# Reading a nanobody interface on a DUF86 domain-containing protein

The starting design is a nanobody (VHH) that sits against a largely helical surface of its target, a DUF86 domain-containing protein from Alphaproteobacteria.

Target sequence: MTRSKREPGDYLNDILENAVTLKSFVQGLSFDDFSADMKTQYAVARALEIIGEATKRIPEDIRNSNPHIPWRKMAGMRDVLTHEYEGVSASILYHTATNEIDQIIEPLRAVVAALDQSD

Starting design: EVQLVESGGGLVQPGGSLRLSCVGSGRIVDFKSMGWYRQAPGQEPEFLARIAYNGNTDYADSVKGRFTISRDLAKSTVYLQMDYLKPEDTAVYYCNAEYFLSNNDAWGQGTQVTVSS

Here is the predicted structure of the unmutated complex.
Amino acid sequence: MTRSKREPGDYLNDILENAVTLKSFVQGLSFDDFSADMKTQYAVARALEIIGEATKRIPEDIRNSNPHIPWRKMAGMRDVLTHEYEGVSASILYHTATNEIDQIIEPLRAVVAALDQSD
Amino acid sequence: EVQLVESGGGLVQPGGSLRLSCVGSGRIVDFKSMGWYRQAPGQEPEFLARIAYNGNTDYADSVKGRFTISRDLAKSTVYLQMDYLKPEDTAVYYCNAEYFLSNNDAWGQGTQVTVSS
């Protein structure tokens, strides 16, 4: 717990906002463009790191009720990013941002919507 | 969507060797891991070997010491070298790719390996 108490919906919105934002960072970039752009690589990496950390804060009952969402893989993204060796980290960042992140956005929106309705 | 194509299956005598290949439509390092499973008729699929994006390998106890997984990044290909084959190794062999975020693994169509005299 940092300085203020946060609700599960806040962490889900953090994940969702960072997922949408990192997509915008890579919009229109080829892999070669991305590989030469350290600033954008750091921004994508930071967004994925935040997604991973926020995922660890999601209560078990929410995760168990939504087993179609890859909670474990999302939570593990920080560890993947911290074991970089030459060229592999840029490839992981780019592929995740361009090919995989879309698969979690709409399911997460549905979870957030379901939480709002149960208030 | 990634496509995986296996090859190298066939008929081999006990004690023989085969090398399976799996060619992917994407780069191998874009996946968390790639690996091999097999399924004999009437049985559940069995994990055999996996190579992670970082090159680390993992093997099922049943094939440790006989099977070797490797990859060629330039050719987008993962290999399974199978030595000292036994009749019990007869099965359809499937290539698998695990994504970093998605739970929907990619699978090949399979290649038949038959070990008999």

All structures and binding effects described here are computed predictions, and none is an experimental measurement. Residues are numbered sequentially along each chain, without an antibody numbering scheme.

The binder's CDR3 loop makes most of the contacts. Its F100 rests on target V80 and I92, and its L101 lies among target M74, M77, T96, E100 and I101. The loop's backbone hydrogen-bonds to target K73 and E100, and its E98 forms a salt bridge with that lysine. CDR1 reaches target F31, S91 and H95, while CDR2 meets target Y85, V88 and I92. This is our initial working design, against which mutants are compared until one replaces it.

## 1. Position 99

Q: What happens when we change Y to K at position 99, in the binder's CDR3?

A: Predicted affinity is about the same, so Y99 stays. Lysine keeps the backbone hydrogen bond to target K73 but gives up the packing against target E100, and binder L101 loses touch with target I101. These losses appear to cost little.

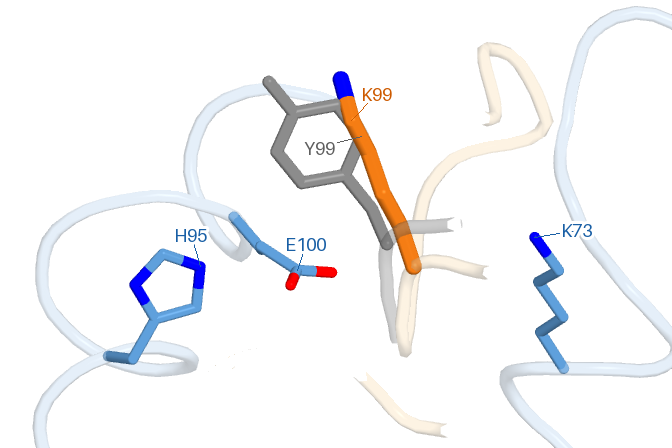
Y to K at position 99, with the old side chain in gray, the new one in orange and target K73, H95 and E100 in blue. In every panel, a dashed line is a polar contact in that particular model; the text goes by what most predictions agree on, which may be fewer bonds.

## 2. Position 101

Q: What about L to Y at position 101, in the same loop?

A: The predicted effect is negative. Leucine nestles against target M74, M77 and I101, whereas the tyrosine mutant cannot be placed reliably. A rigid ring tipped with a hydroxyl may be too bulky or too polar for this patch.

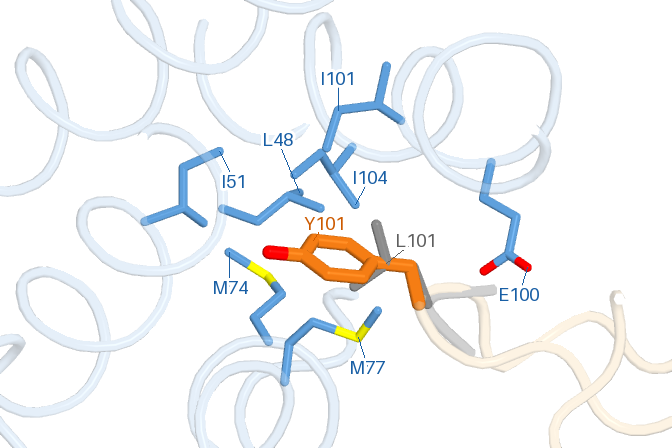
L to Y at position 101, with target residues including M74, M77 and I101.

## 3. Position 103

Q: How does N to V at position 103 of CDR3 fare?

A: The calculation has no clear preference, and N103 stays. Both side chains lean on target P70, a contact that apparently does not need asparagine's amide.

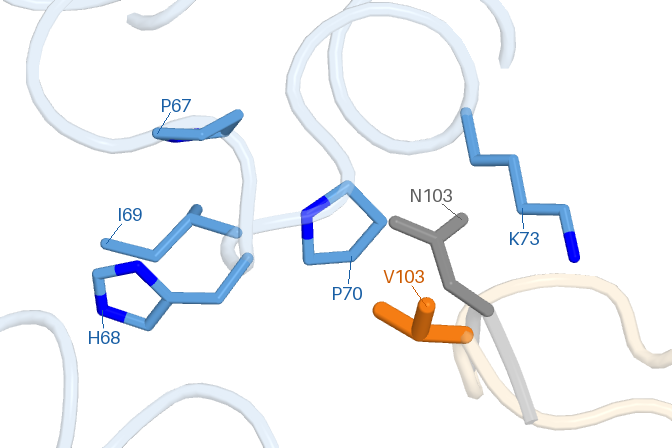
N to V at position 103, with target P67, H68, I69, P70 and K73.

## 4. Position 101

Q: What would you expect from L to Q at position 101?

A: The modelled interaction gets weaker. No dependable binding geometry emerges, so we reason from leucine's surroundings. Glutamine would bring an amide among the target's methionines, probably shedding water without finding good hydrogen bonds in return.

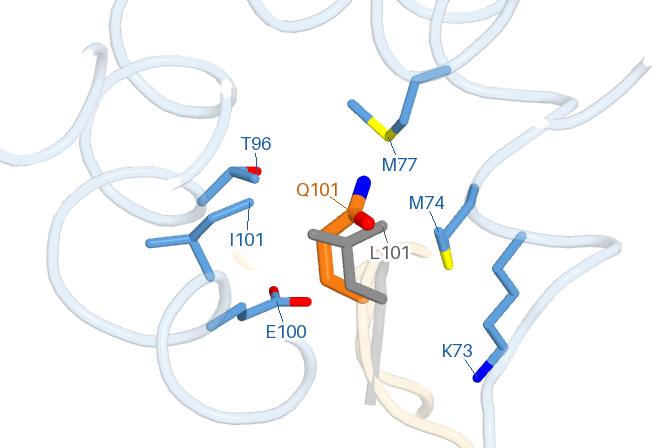
L to Q at position 101, with the mutant laid onto the earlier design's pose beside target M74, M77, T96 and I101.

## 5. Position 101

Q: And L to A at position 101?

A: This mutation is expected to reduce affinity, and it leaves the binder's placement uncertain. Alanine is nonpolar, but its methyl group probably cannot span the space that leucine fills between target M74, M77 and I101.

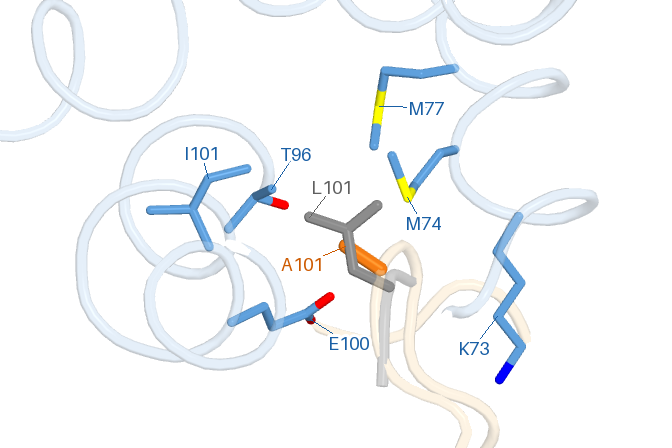
L to A at position 101, with target residues including M74, M77, T96 and I101.

## 6. Position 50

Q: What follows from reversing a charge in CDR2, R to E at position 50?

A: The predicted effect is positive, and E50 enters the working design. Neither side chain holds a lasting contact with the target, so direct contacts do not explain the result. Elsewhere, binder Y99 now meets target H95 and binder L101 reaches target I104, which suggests an indirect influence on how CDR3 settles.

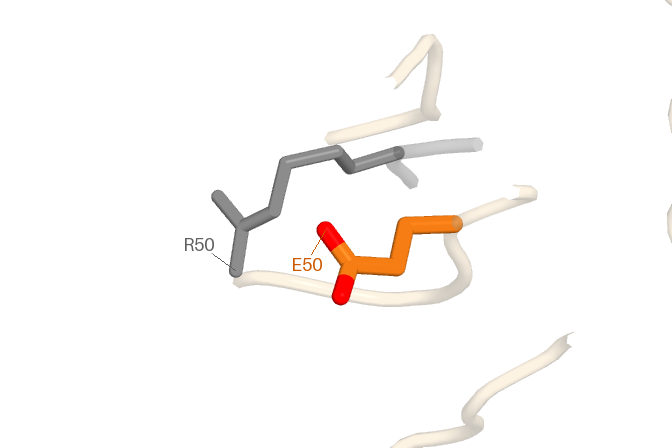
R to E at position 50, with no target residue close enough to be drawn.

## 7. Position 100

Q: What does adding a hydroxyl do, with F to Y at position 100 of CDR3?

A: It is strongly disfavored by the calculation. In the working design, phenylalanine lies against target M77, V80, L81 and I92, while the mutant finds no convincing fit. This nonpolar patch may offer the hydroxyl neither room nor a partner.

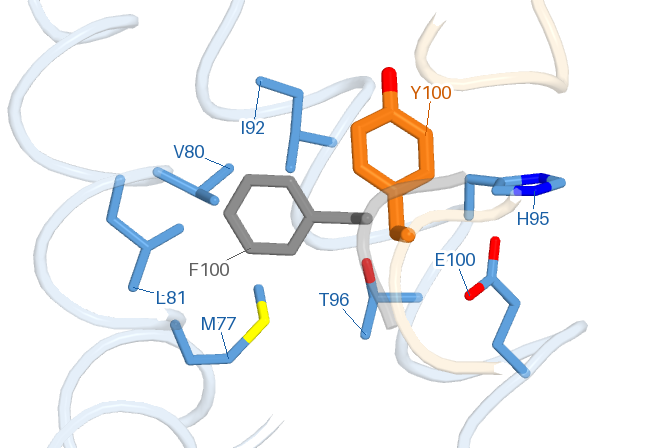
F to Y at position 100, with target residues including M77, V80, L81 and I92.

## 8. Position 103

Q: How does N to L at position 103 compare?

A: Expected affinity hardly moves, and N103 is retained. Leucine extends beyond target P70 to K73, M74, E100, I101 and Q103, adding a backbone hydrogen bond to E100. The binder also shifts: its R27 gains target S91 and its I28 gains target S91 and I92, but its D30 leaves target S91 and H95, and its Y53 leaves target I92. Gains and losses plausibly cancel.

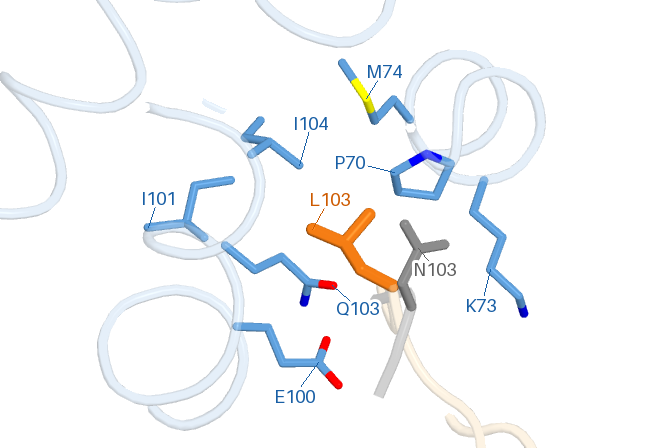
N to L at position 103, with the old binder laid onto the new pose beside target P70, K73, M74, E100, I101 and Q103.

## 9. Position 105

Q: What comes of removing a CDR3 charge, D to N at position 105?

A: The modelled interaction weakens. Aspartate forms a salt bridge with target K73, which neutral asparagine only grazes. Binder E98 picks up a bridge to that lysine, apparently without making up the difference. Since the exchanged side chains are similar in size, charge is the likely cause.

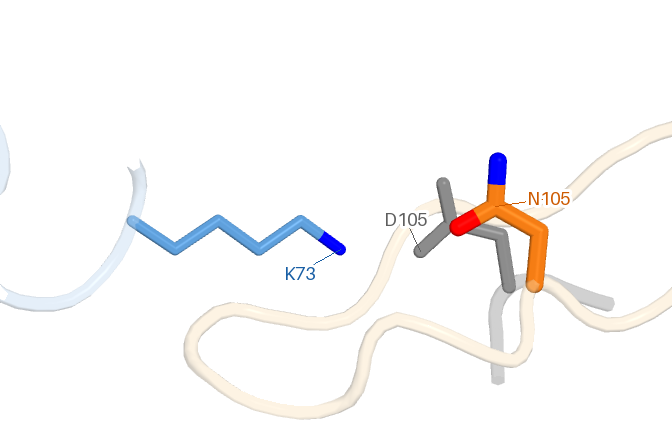
D to N at position 105, with target K73.

## 10. Position 31

Q: Suppose we change F to Y at position 31, in the binder's CDR1?

A: Affinity is expected to fall. Phenylalanine just brushes target I92, and tyrosine keeps no consistent target contact. Binder L101 also loses target I104, so the hydroxyl may disturb how the loops sit, though the contacts leave the cause unclear.

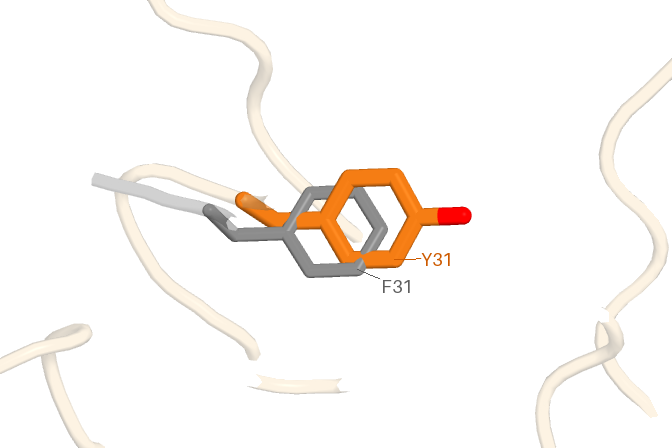
F to Y at position 31, with no target residue near enough to be drawn.

## 11. Position 99

Q: What happens with Y to G at position 99?

A: The calculation disfavors it. Tyrosine lies against target H95 and E100 and bonds through its backbone to target K73; with glycine, the binding geometry is uncertain. Because lysine is tolerated here in the starting design, added backbone flexibility may matter more than loss of the ring.

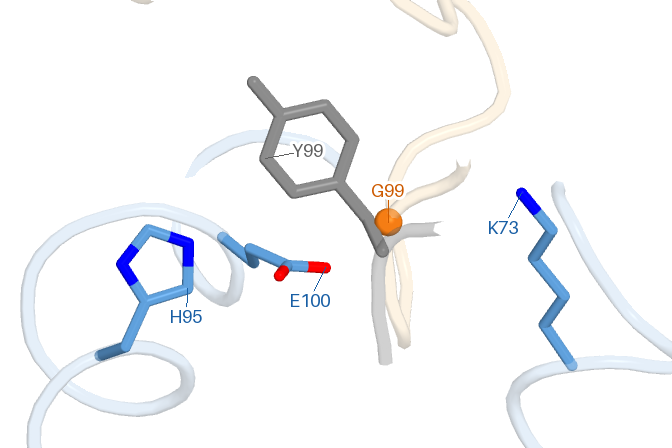
Y to G at position 99, with target K73, H95 and E100.

## 12. Position 102

Q: Where does S to Y at position 102 of CDR3 lead?

A: Its predicted effect is negative. Serine sits close against target E100, with backbone hydrogen bonds to target K73 and E100 and a further hydrogen bond to target Q103. The mutant has no reliable placement, perhaps because a large ring crowds this network.

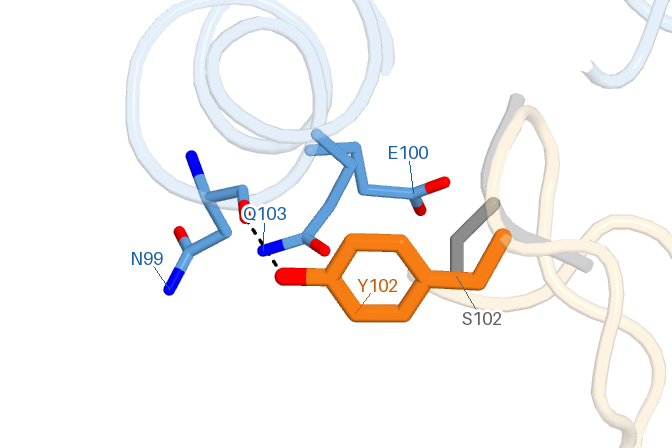
S to Y at position 102, with target N99, E100 and Q103.

## 13. Position 101

Q: What is your guess for L to N at position 101?

A: The modelled interaction gets much weaker. Leucine's contacts now include target I104 alongside M74, M77 and I101, and asparagine yields no trustworthy arrangement. Being both smaller and polar, it may combine the drawbacks of alanine and glutamine.

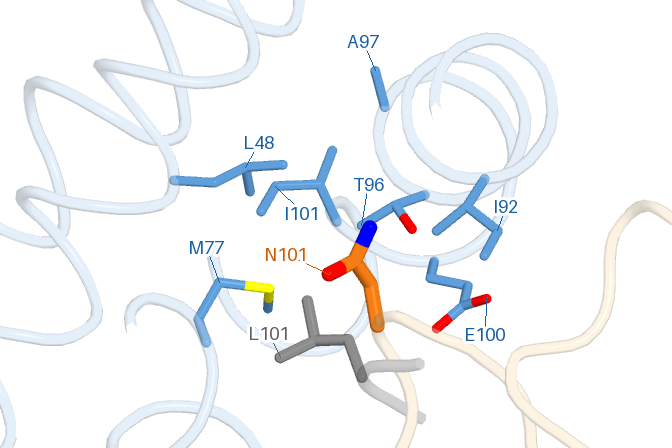
L to N at position 101, with the mutant laid onto the earlier design's pose beside target M77, T96, E100 and I101.

## 14. Position 100

Q: What does F to L at position 100 do?

A: It is expected to enhance affinity greatly, and L100 joins E50 in the working design. Leucine keeps target M77, V80 and I92 and adds T96, while giving up target L81 and the backbone hydrogen bond to target E100. Binder K32 also comes to rest on target V80. A smaller, branched side chain probably fits this nonpolar surface better than either aromatic ring.

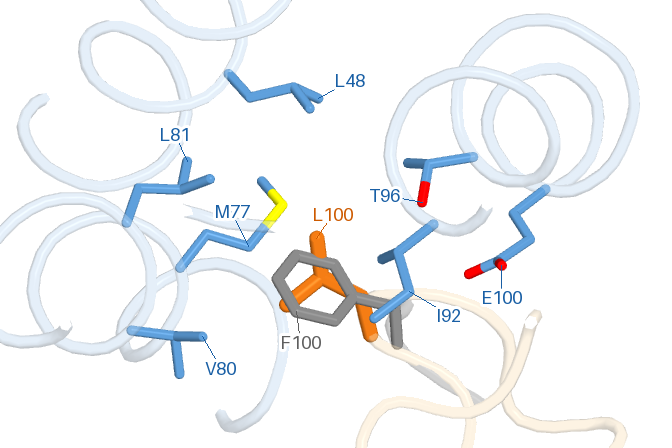
F to L at position 100, with target residues including M77, V80, L81, I92 and T96.

## 15. Position 54

Q: What about adding a charge to CDR2, N to D at position 54?

A: The predicted effect is roughly neutral, so N54 stays. In the working design, asparagine touches target E84 and hydrogen-bonds to it. Aspartate stays in contact but trades that bond for neighboring negative charges. The contacts do not explain why this is tolerated, though water may screen the repulsion.

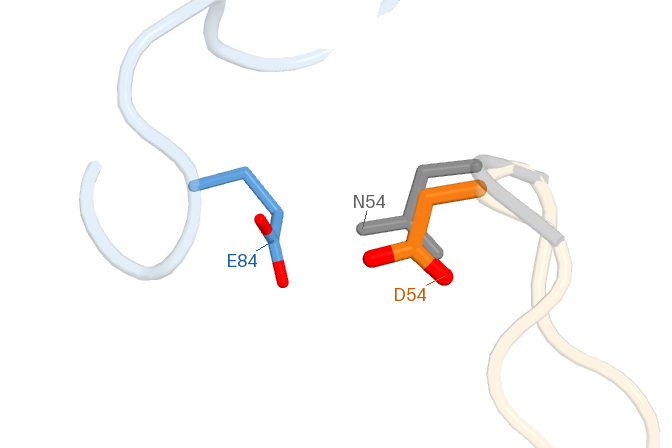
N to D at position 54, with target E84.

## 16. Position 100

Q: How does L to K at position 100 turn out?

A: This mutant is heavily disfavored by the calculation, and L100 stays. Lysine retains target I92 and T96, hydrogen-bonds to target H95, and gains a salt bridge and backbone hydrogen bond with target E100. Binder D30 adds a backbone bond to target H95 too. However, lysine abandons target M77 and V80, binder R27 loses its bond to target S91, and binder E98 loses target R72 and K73. The new polar contacts seem unable to repay these losses.

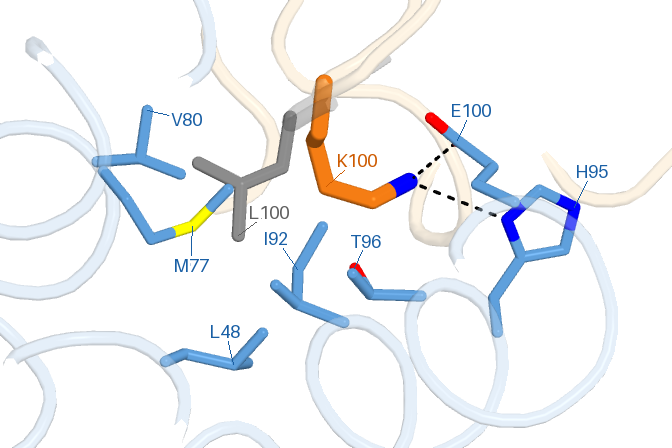
L to K at position 100, with target residues including M77, V80, H95 and E100.

## What the target wants

The best design overall carries R to E at position 50 and F to L at position 100. The calculation strongly favors it over the start, with moderate confidence in its predicted interface.

Final design: EVQLVESGGGLVQPGGSLRLSCVGSGRIVDFKSMGWYRQAPGQEPEFLAEIAYNGNTDYADSVKGRFTISRDLAKSTVYLQMDYLKPEDTAVYYCNAEYLLSNNDAWGQGTQVTVSS

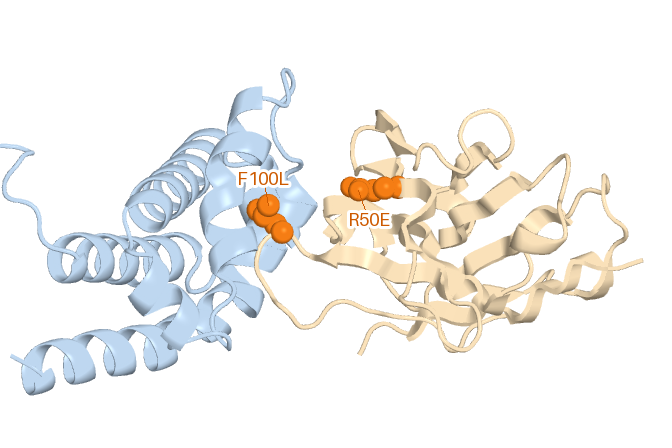
The final complex, with the target in pale blue, the binder in pale orange and the side chains that differ from the start as orange spheres.

The predictions favor an interface carried by CDR3, with medium-sized, branched, nonpolar side chains at binder positions 100 and 101. Leucine is the best residue tried at both, covering target M77, V80, I92 and T96 from the first and extending to target M74, I101 and I104 from the second. Around this core, they favor a small serine at binder position 102, a negative charge at 105 facing target K73, and, seemingly indirectly, glutamate at 50 and phenylalanine at 31.

Binder positions 54 and 103 tolerate the mutations tried, and 99 accepts lysine. The calculations argue against aromatic or charged residues like those tried at 100, bulky, tiny or polar ones at 101, glycine at 99 and a large ring at 102. On this surface, they appear to reward a well-fitted nonpolar core more than additional contacts alone.